Biochemist: The target is a four-helix bundle protein from Bacteroidota: MEFESKYHFSFENLIVYQKAITFGEDINKLVETFPKKEMFRLTSQFSRAADSIAANISEGSASTDANFNRYLKMAWDSSHECVTWNTKAFLRAYISKEEFESNRAMLTEIGKMISSLRRKLNVKK

The starting minibinder is: MTEAERYLKKAKELARKLLEEYPEELEEFPDVKESAEKTLKAETAEEILELIEPYLEFLQLDDLDEDISFVIQDIIGESAIFYSEVINS

Structure prediction before any mutation:
Amino acid sequence: MEFESKYHFSFENLIVYQKAITFGEDINKLVETFPKKEMFRLTSQFSRAADSIAANISEGSASTDANFNRYLKMAWDSSHECVTWNTKAFLRAYISKEEFESNRAMLTEIGKMISSLRRKLNVKK
Amino acid sequence: MTEAERYLKKAKELARKLLEEYPEELEEFPDVKESAEKTLKAETAEEILELIEPYLEFLQLDDLDEDISFVIQDIIGESAIFYSEVINS
């Protein structure tokens, strides 16, 4: 009756995907408080990069291992980009030290989880 | 502990981590290696701020070593906190 797949993985089961979704939501809410002059600059750059983390994990999770590794590299690059935007937001005083440090911690956790997953995919080669 | 003392301690911890955990990788980045070595010898937080440019340049490269990048991201993050305390206090 039902045809079972050999592949049991889904992007919904990845813990890093869930954390990346939450981070993207947190940043999209955070940037609403930035000055209006940033609307098409820091606000859009930060929110886009933050949302791209989960988006790339999701896109890659339905692919071959080689493709997935490429998408995870793109997700890692997006998390690294967020480190820059977070630092700029802090130095411009748009976010508090507590918000800055909280974002740093989450970005490091997400980035390290992506790196760990990429290493596991490389071993499978 | 003052903010300067906390930064000095943390910066040395991160520089030591970089030098001890990634010695072979740092051979390709002599300016980063030199900044980390000078950080270990620094006596003031202000001296360490003068050493951050090689770290900033590293983070702008393509195809970054991800493990080294996490350490250098932390170095820059801690530097931003101290710099902010100096200019906004």
């Amino acid at each position: 009756m039902e045809f079972e797949s050999k592949y049991h993985f889904s992007f919904e089961n990845l813990i890093v995907y869930q954390k990346a979704i939450t981070f993207g939501e947190d940043i999209n809410k955070l940037v609403e408080t930035f000055p209006k002059k940033e609307m098409f600059r820091l606000t859009s750059q930060f929110s886009r990069a933050a949302d791209s983390i989960a988006a790339n994990i999701s896109e890659g999770s339905a692919s071959t291992d080689a493709n997935f590794n490429r998408y995870l590299k793109m997700a890692w690059d997006s998390s690294h980009e967020c480190v820059t935007w977070n630092t700029k937001a802090f130095l411009r005083a748009y976010i508090s030290k507590e918000e800055f440090e909280s974002n740093r911690a989450m970005l490091t956790e997400i980035g390290k989880m992506i790196s760990s997953l990429r290493r596991k995919l490389n071993v499978k080669k | 502990m003052t903010e300067a003392e906390r930064y000095l301690k943390k910066a040395k911890e991160l520089a030591r981590k970089l030098l001890e955990e990634y010695p072979e990788e740092l051979e390709e980045f002599p300016d980063v290696k030199e900044s980390a070595e000078k950080t270990l010898k620094a006596e003031t937080a202000e001296e360490i701020l003068e050493l951050i440019e090689p770290y900033l340049e590293f983070l702008q490269l393509d195809d970054l070593d991800e493990d080294i990048s996490f350490v250098i991201q932390d170095i820059i993050g801690e530097s931003a906190i101290f710099y902010s305390e100096v200019i906004n206090s």

Where do they meet?

Structural biologist: On a helical face of the target, mostly through binder helix 5. The target offers W76, H80, a hydrophobic patch of F90, L91 and F100, and several basic residues, including R104, R118 and R119. All structures and binding effects here are predicted, not measured.

Biochemist: What does D67N do in the binder?

Structural biologist: It is predicted to stabilize the complex. D67, in helix 5, forms a salt bridge with target R119, whereas the neutral asparagine has no steady partner. Elsewhere, binder E53 gains a salt bridge with target K88, and binder L56 packs against target T84 and T87. Binder R6 leaves the like-charged target K97, and binder L64 loses target W76 and H80. The benefit may come from this wider adjustment. The change becomes part of the reference.

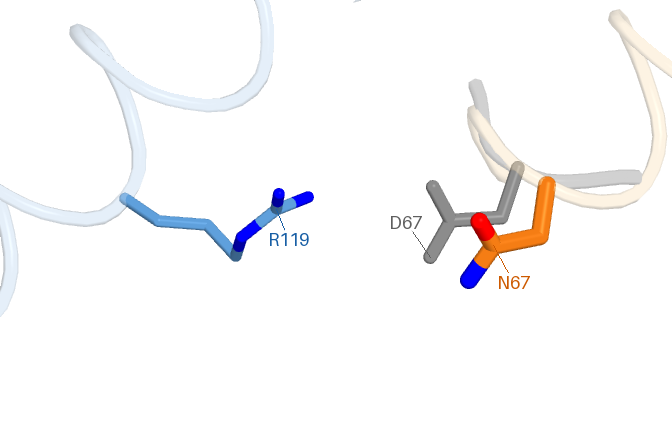
D67N near target R119, with the old side chain gray, the new one orange and target residues blue. Only one of the repeated predictions is pictured each time, with dashes for its possible hydrogen bonds; the discussion ignores those that don't recur across predictions.

Biochemist: And Q73F, in helix 5?

Structural biologist: It ranks lower, so glutamine stays. Both side chains touch target V83. The phenylalanine also reaches target R104 and T108, with a backbone hydrogen bond to R104, but binder S69 loses its hydrogen bond to target H80. The rigid ring may be too bulky here, despite its added contacts.

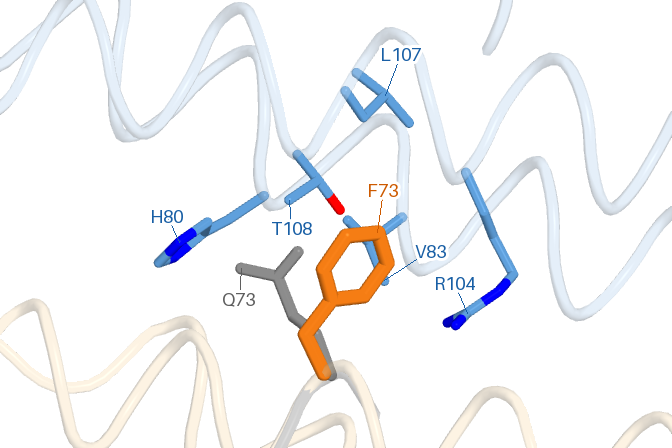
Q73F among target H80, V83, R104 and T108.

Biochemist: What about E78A, in the same helix?

Structural biologist: That comes out ahead in the prediction and is carried forward. In the reference, E78 only grazes target R104, and alanine makes no lasting contact. Meanwhile binder Y7 gains packing and a hydrogen bond with target K97, and binder I52 meets target L91. Alanine favors helices, so replacing an underused charge may help helix 5 settle.

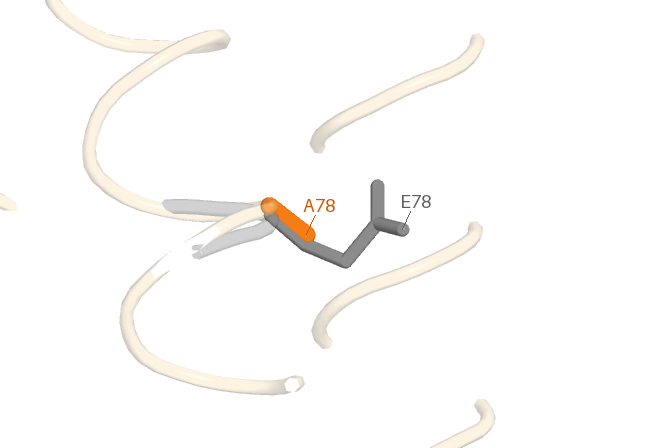
E78A, with no target residue close enough to be drawn.

Biochemist: How does F70Y fare?

Structural biologist: It ranks level with the reference, which keeps F70. This helix 5 ring lies against target W76, G111 and K112. Tyrosine retains W76 and K112 but loses G111. Binder E66 also loses packing on target S115 and its salt bridge with R118, and binder S69 slips off target W76. Either ring seems adequate.

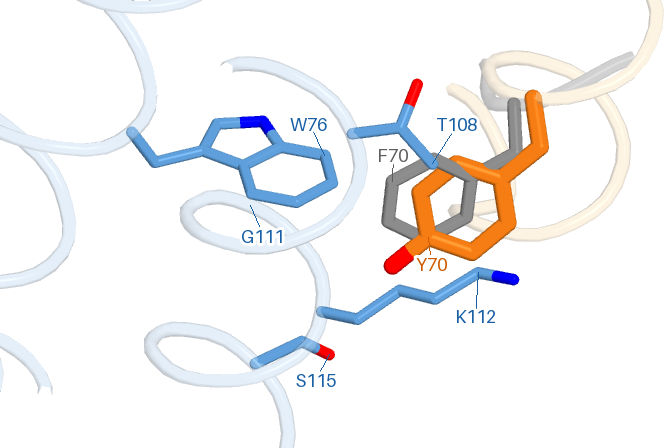
F70Y beside target W76, G111 and K112.

Biochemist: And I52Y, in helix 4?

Structural biologist: It is predicted to destabilize the complex and is dropped. Both residues rest on target L91, but with tyrosine, binder L56 loses target V83 and binder E66 loses its salt bridge with target R118. That bridge also disappears harmlessly with F70Y, so a likelier explanation is that the larger ring disturbs the seating of helix 4.

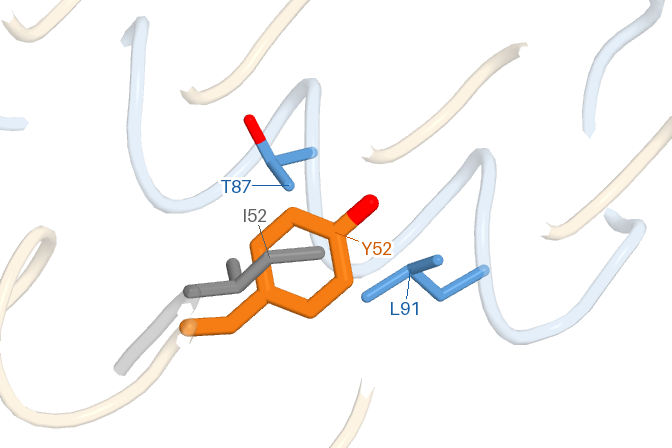
I52Y next to target T87 and L91.

Biochemist: What happens with Y83H?

Structural biologist: The ranking is about the same, and tyrosine remains. Binder Y83, in helix 5, leans on target L91, which the smaller histidine only brushes. That contact appears to contribute little.

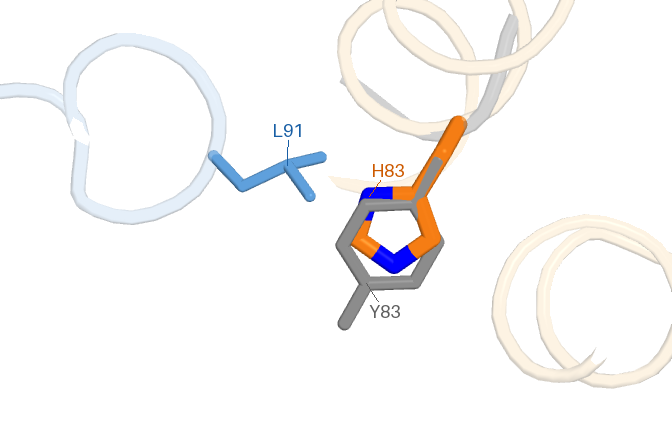
Y83H beside target L91.

Biochemist: And D74N?

Structural biologist: It comes out even in the prediction, leaving the reference unchanged. The salt bridge from this helix 5 aspartate to target R104 becomes a hydrogen bond. A polar partner seems sufficient there, even without a charge.

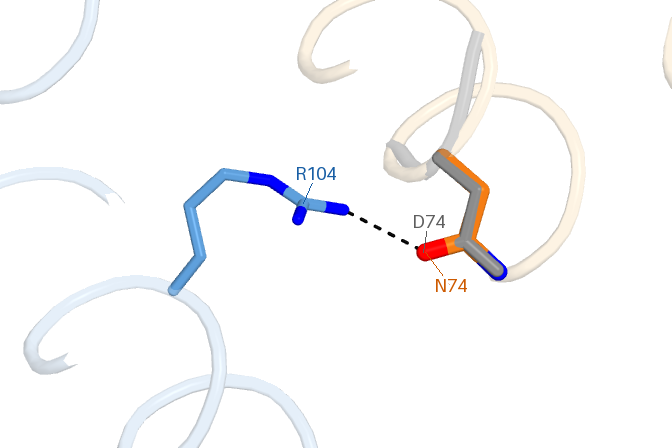
D74N facing target R104.

Biochemist: What does I81R do?

Structural biologist: It ranks neither better nor worse and is not kept. From helix 5, isoleucine touches target F90, K97, F100 and E101. Arginine preserves that packing and adds a salt bridge with E101, but puts positive charge near K97. Binder Y7 loses its hold on target K97, and binder Q73 loses the hydrogen bond it makes to target H80 in the current reference. Gains and losses may cancel.

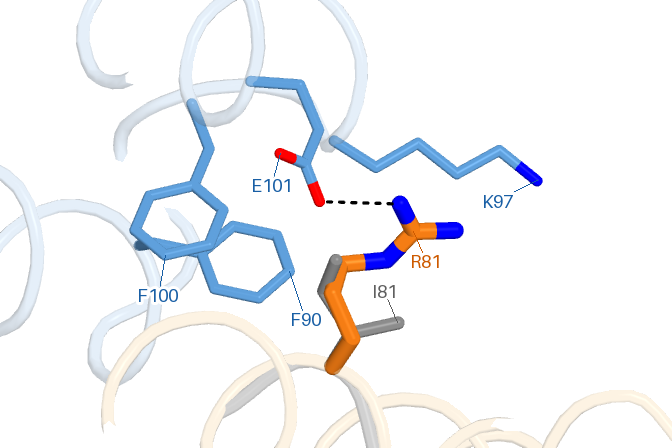
I81R among target F90, K97, F100 and E101.

Biochemist: How about Q73L?

Structural biologist: The ranking hardly moves, so Q73 stays. Leucine keeps the packing on target V83 and the backbone hydrogen bond to target R104, while binder positions 73 and 69 both lose their hydrogen bonds to target H80. Those bonds look dispensable, which supports size or shape as the trouble with phenylalanine.

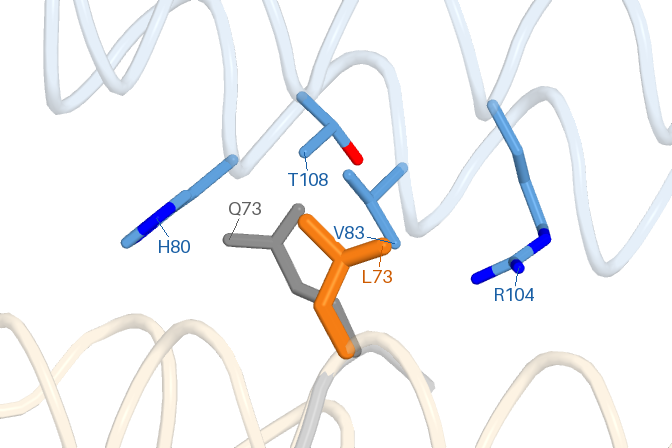
Q73L near target H80, V83 and R104.

Biochemist: And D62W, in the loop before helix 5?

Structural biologist: It ties with the reference in the prediction and is set aside. The aspartate's salt bridge with target K73 gives way to tryptophan packing on that lysine, and binder Q73 loses its bond to target H80. Lysine has both a charged tip and a hydrocarbon stem, which may let it accept either partner.

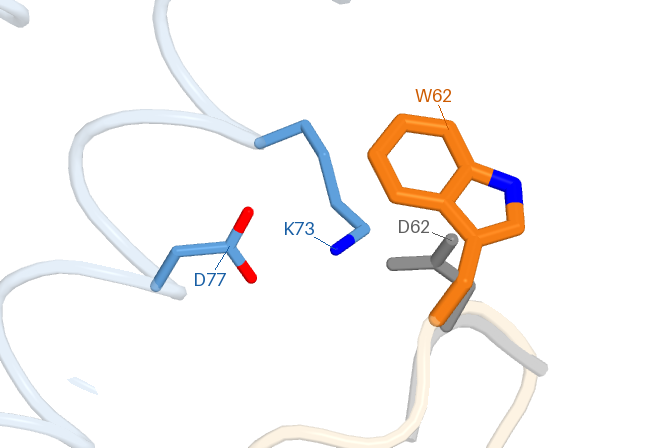
D62W near target K73 and D77.

Biochemist: What comes of L49V?

Structural biologist: No clear difference in rank, and leucine is retained. Binder L49, in helix 4, reaches target L91, while the shorter valine has no steady contact. The bond from binder Q73 to target H80 goes too. Neither loss seems costly.

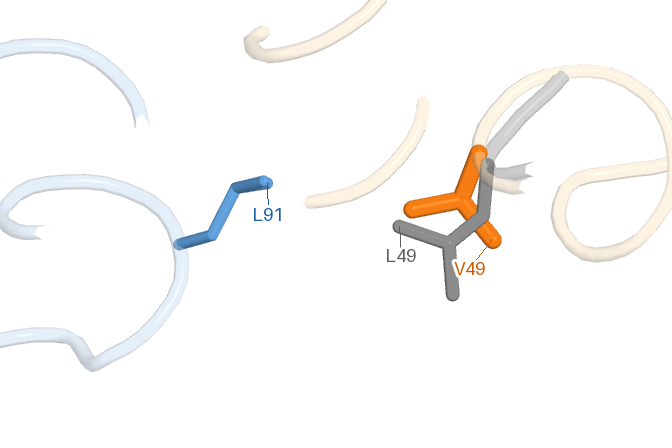
L49V near target L91.

Biochemist: And I81V?

Structural biologist: It ranks alongside the reference, which keeps isoleucine. Valine still covers target F90, K97 and F100 but misses E101, and binder Q73 again lets go of target H80. Isoleucine, arginine and valine all reach those aromatic rings, perhaps explaining their similar standing.

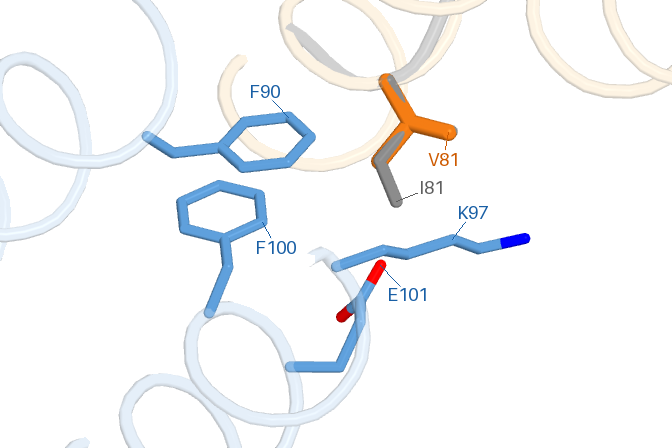
I81V with target F90, K97, F100 and E101.

Biochemist: What about E53Q, in helix 4?

Structural biologist: It is predicted to leave the complex about as stable, and is not adopted. Glutamate forms a salt bridge with target K88, whereas glutamine scarcely reaches it. The bridge therefore seems unlikely to explain the D67N result by itself.

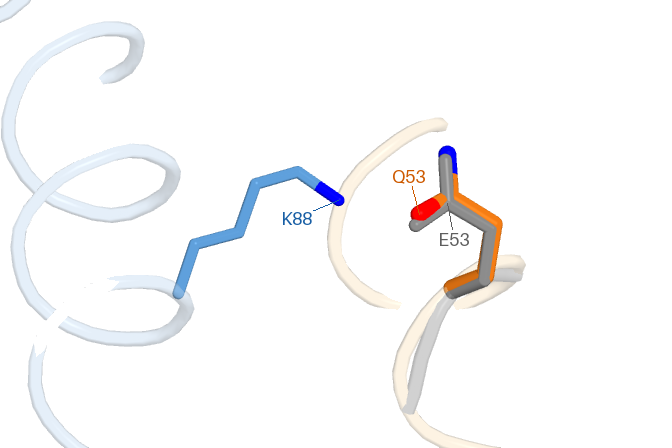
E53Q facing target K88.

Biochemist: And E53D?

Structural biologist: That also ranks level, so E53 stays. The shorter aspartate preserves the salt bridge with target K88. Among the residues tried, neither length nor charge matters much here.

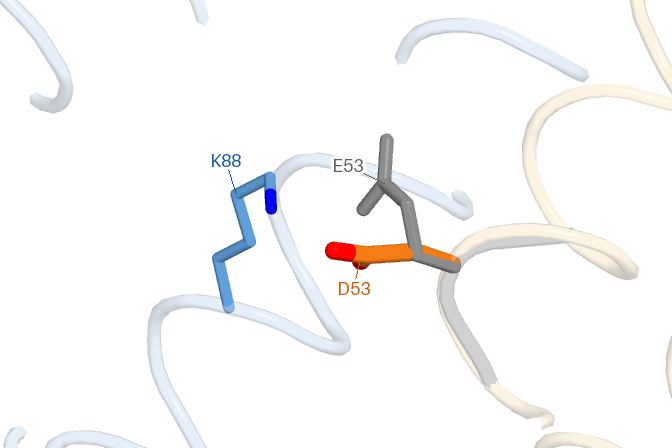
E53D facing target K88.

Biochemist: How does A80D fare?

Structural biologist: It ranks far worse and is rejected. Binder A80, in helix 5, nestles against target F90 and F100. With aspartate, the prediction finds no reliable binding arrangement, so there are no new contacts to interpret. A larger, charged group between those rings would probably crowd them and shed water without compensation.

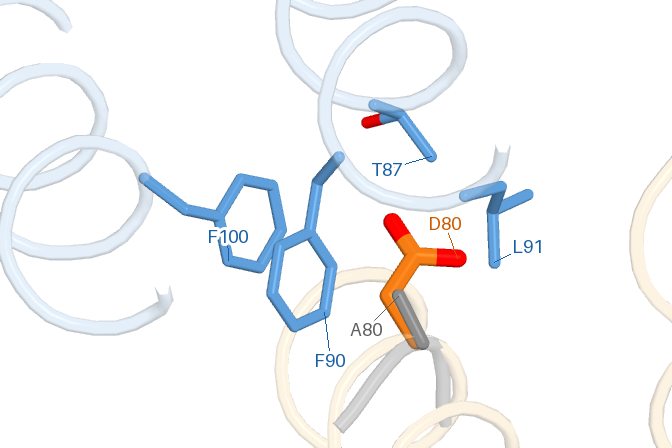
A80D laid onto the earlier design's pose, near target T87, F90, L91 and F100.

Biochemist: And I76L?

Structural biologist: It comes out about even in the prediction, and isoleucine stays. Binder I76, in helix 5, sits against target T87. Leucine instead skims target V83, and binder Q73 loses its bond to target H80. The exact branching seems unimportant.

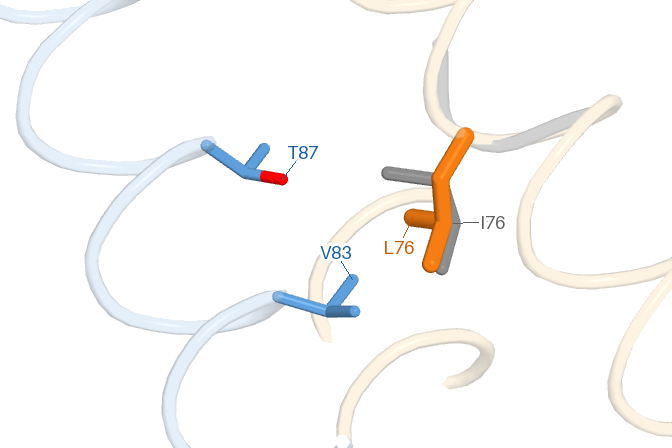
I76L near target V83 and T87.

Biochemist: Which design is best overall?

Structural biologist: D67N+E78A, which ranks far higher than the start and has a confidently predicted interface. Its sequence is: MTEAERYLKKAKELARKLLEEYPEELEEFPDVKESAEKTLKAETAEEILELIEPYLEFLQLDDLDENISFVIQDIIGASAIFYSEVINS

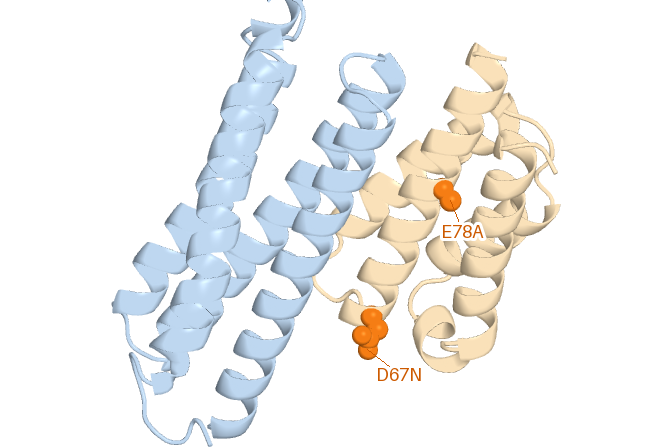
The final complex, with the target pale blue, the binder pale orange and the side chains of D67N+E78A as orange spheres.

Biochemist: So what does this target want from a binder?

Structural biologist: The predictions favor helix 5 lying along the site, supported by helix 4. They favor small, nonpolar A80 against target F90 and F100, with a side chain at binder position 81 that also packs on those rings. An aromatic residue at binder position 70 suits target W76 and K112. Aliphatic I52 suits target L91, and medium-sized glutamine or leucine at binder position 73 suits target V83.

Binder L56 and L59 cover target V83, binder E66 pairs with target R118 and R119, and binder Y7 meets target K97, though no trial changes these residues.

Although the site is rich in basic residues, the predictions prefer neutral asparagine and alanine at binder positions 67 and 78, and the salt bridges from binder positions 53, 62 and 74 are individually replaceable. They argue against the bulky rings tried at binder positions 52 and 73 and, most strongly, against aspartate at 80, facing the target's hydrophobic patch.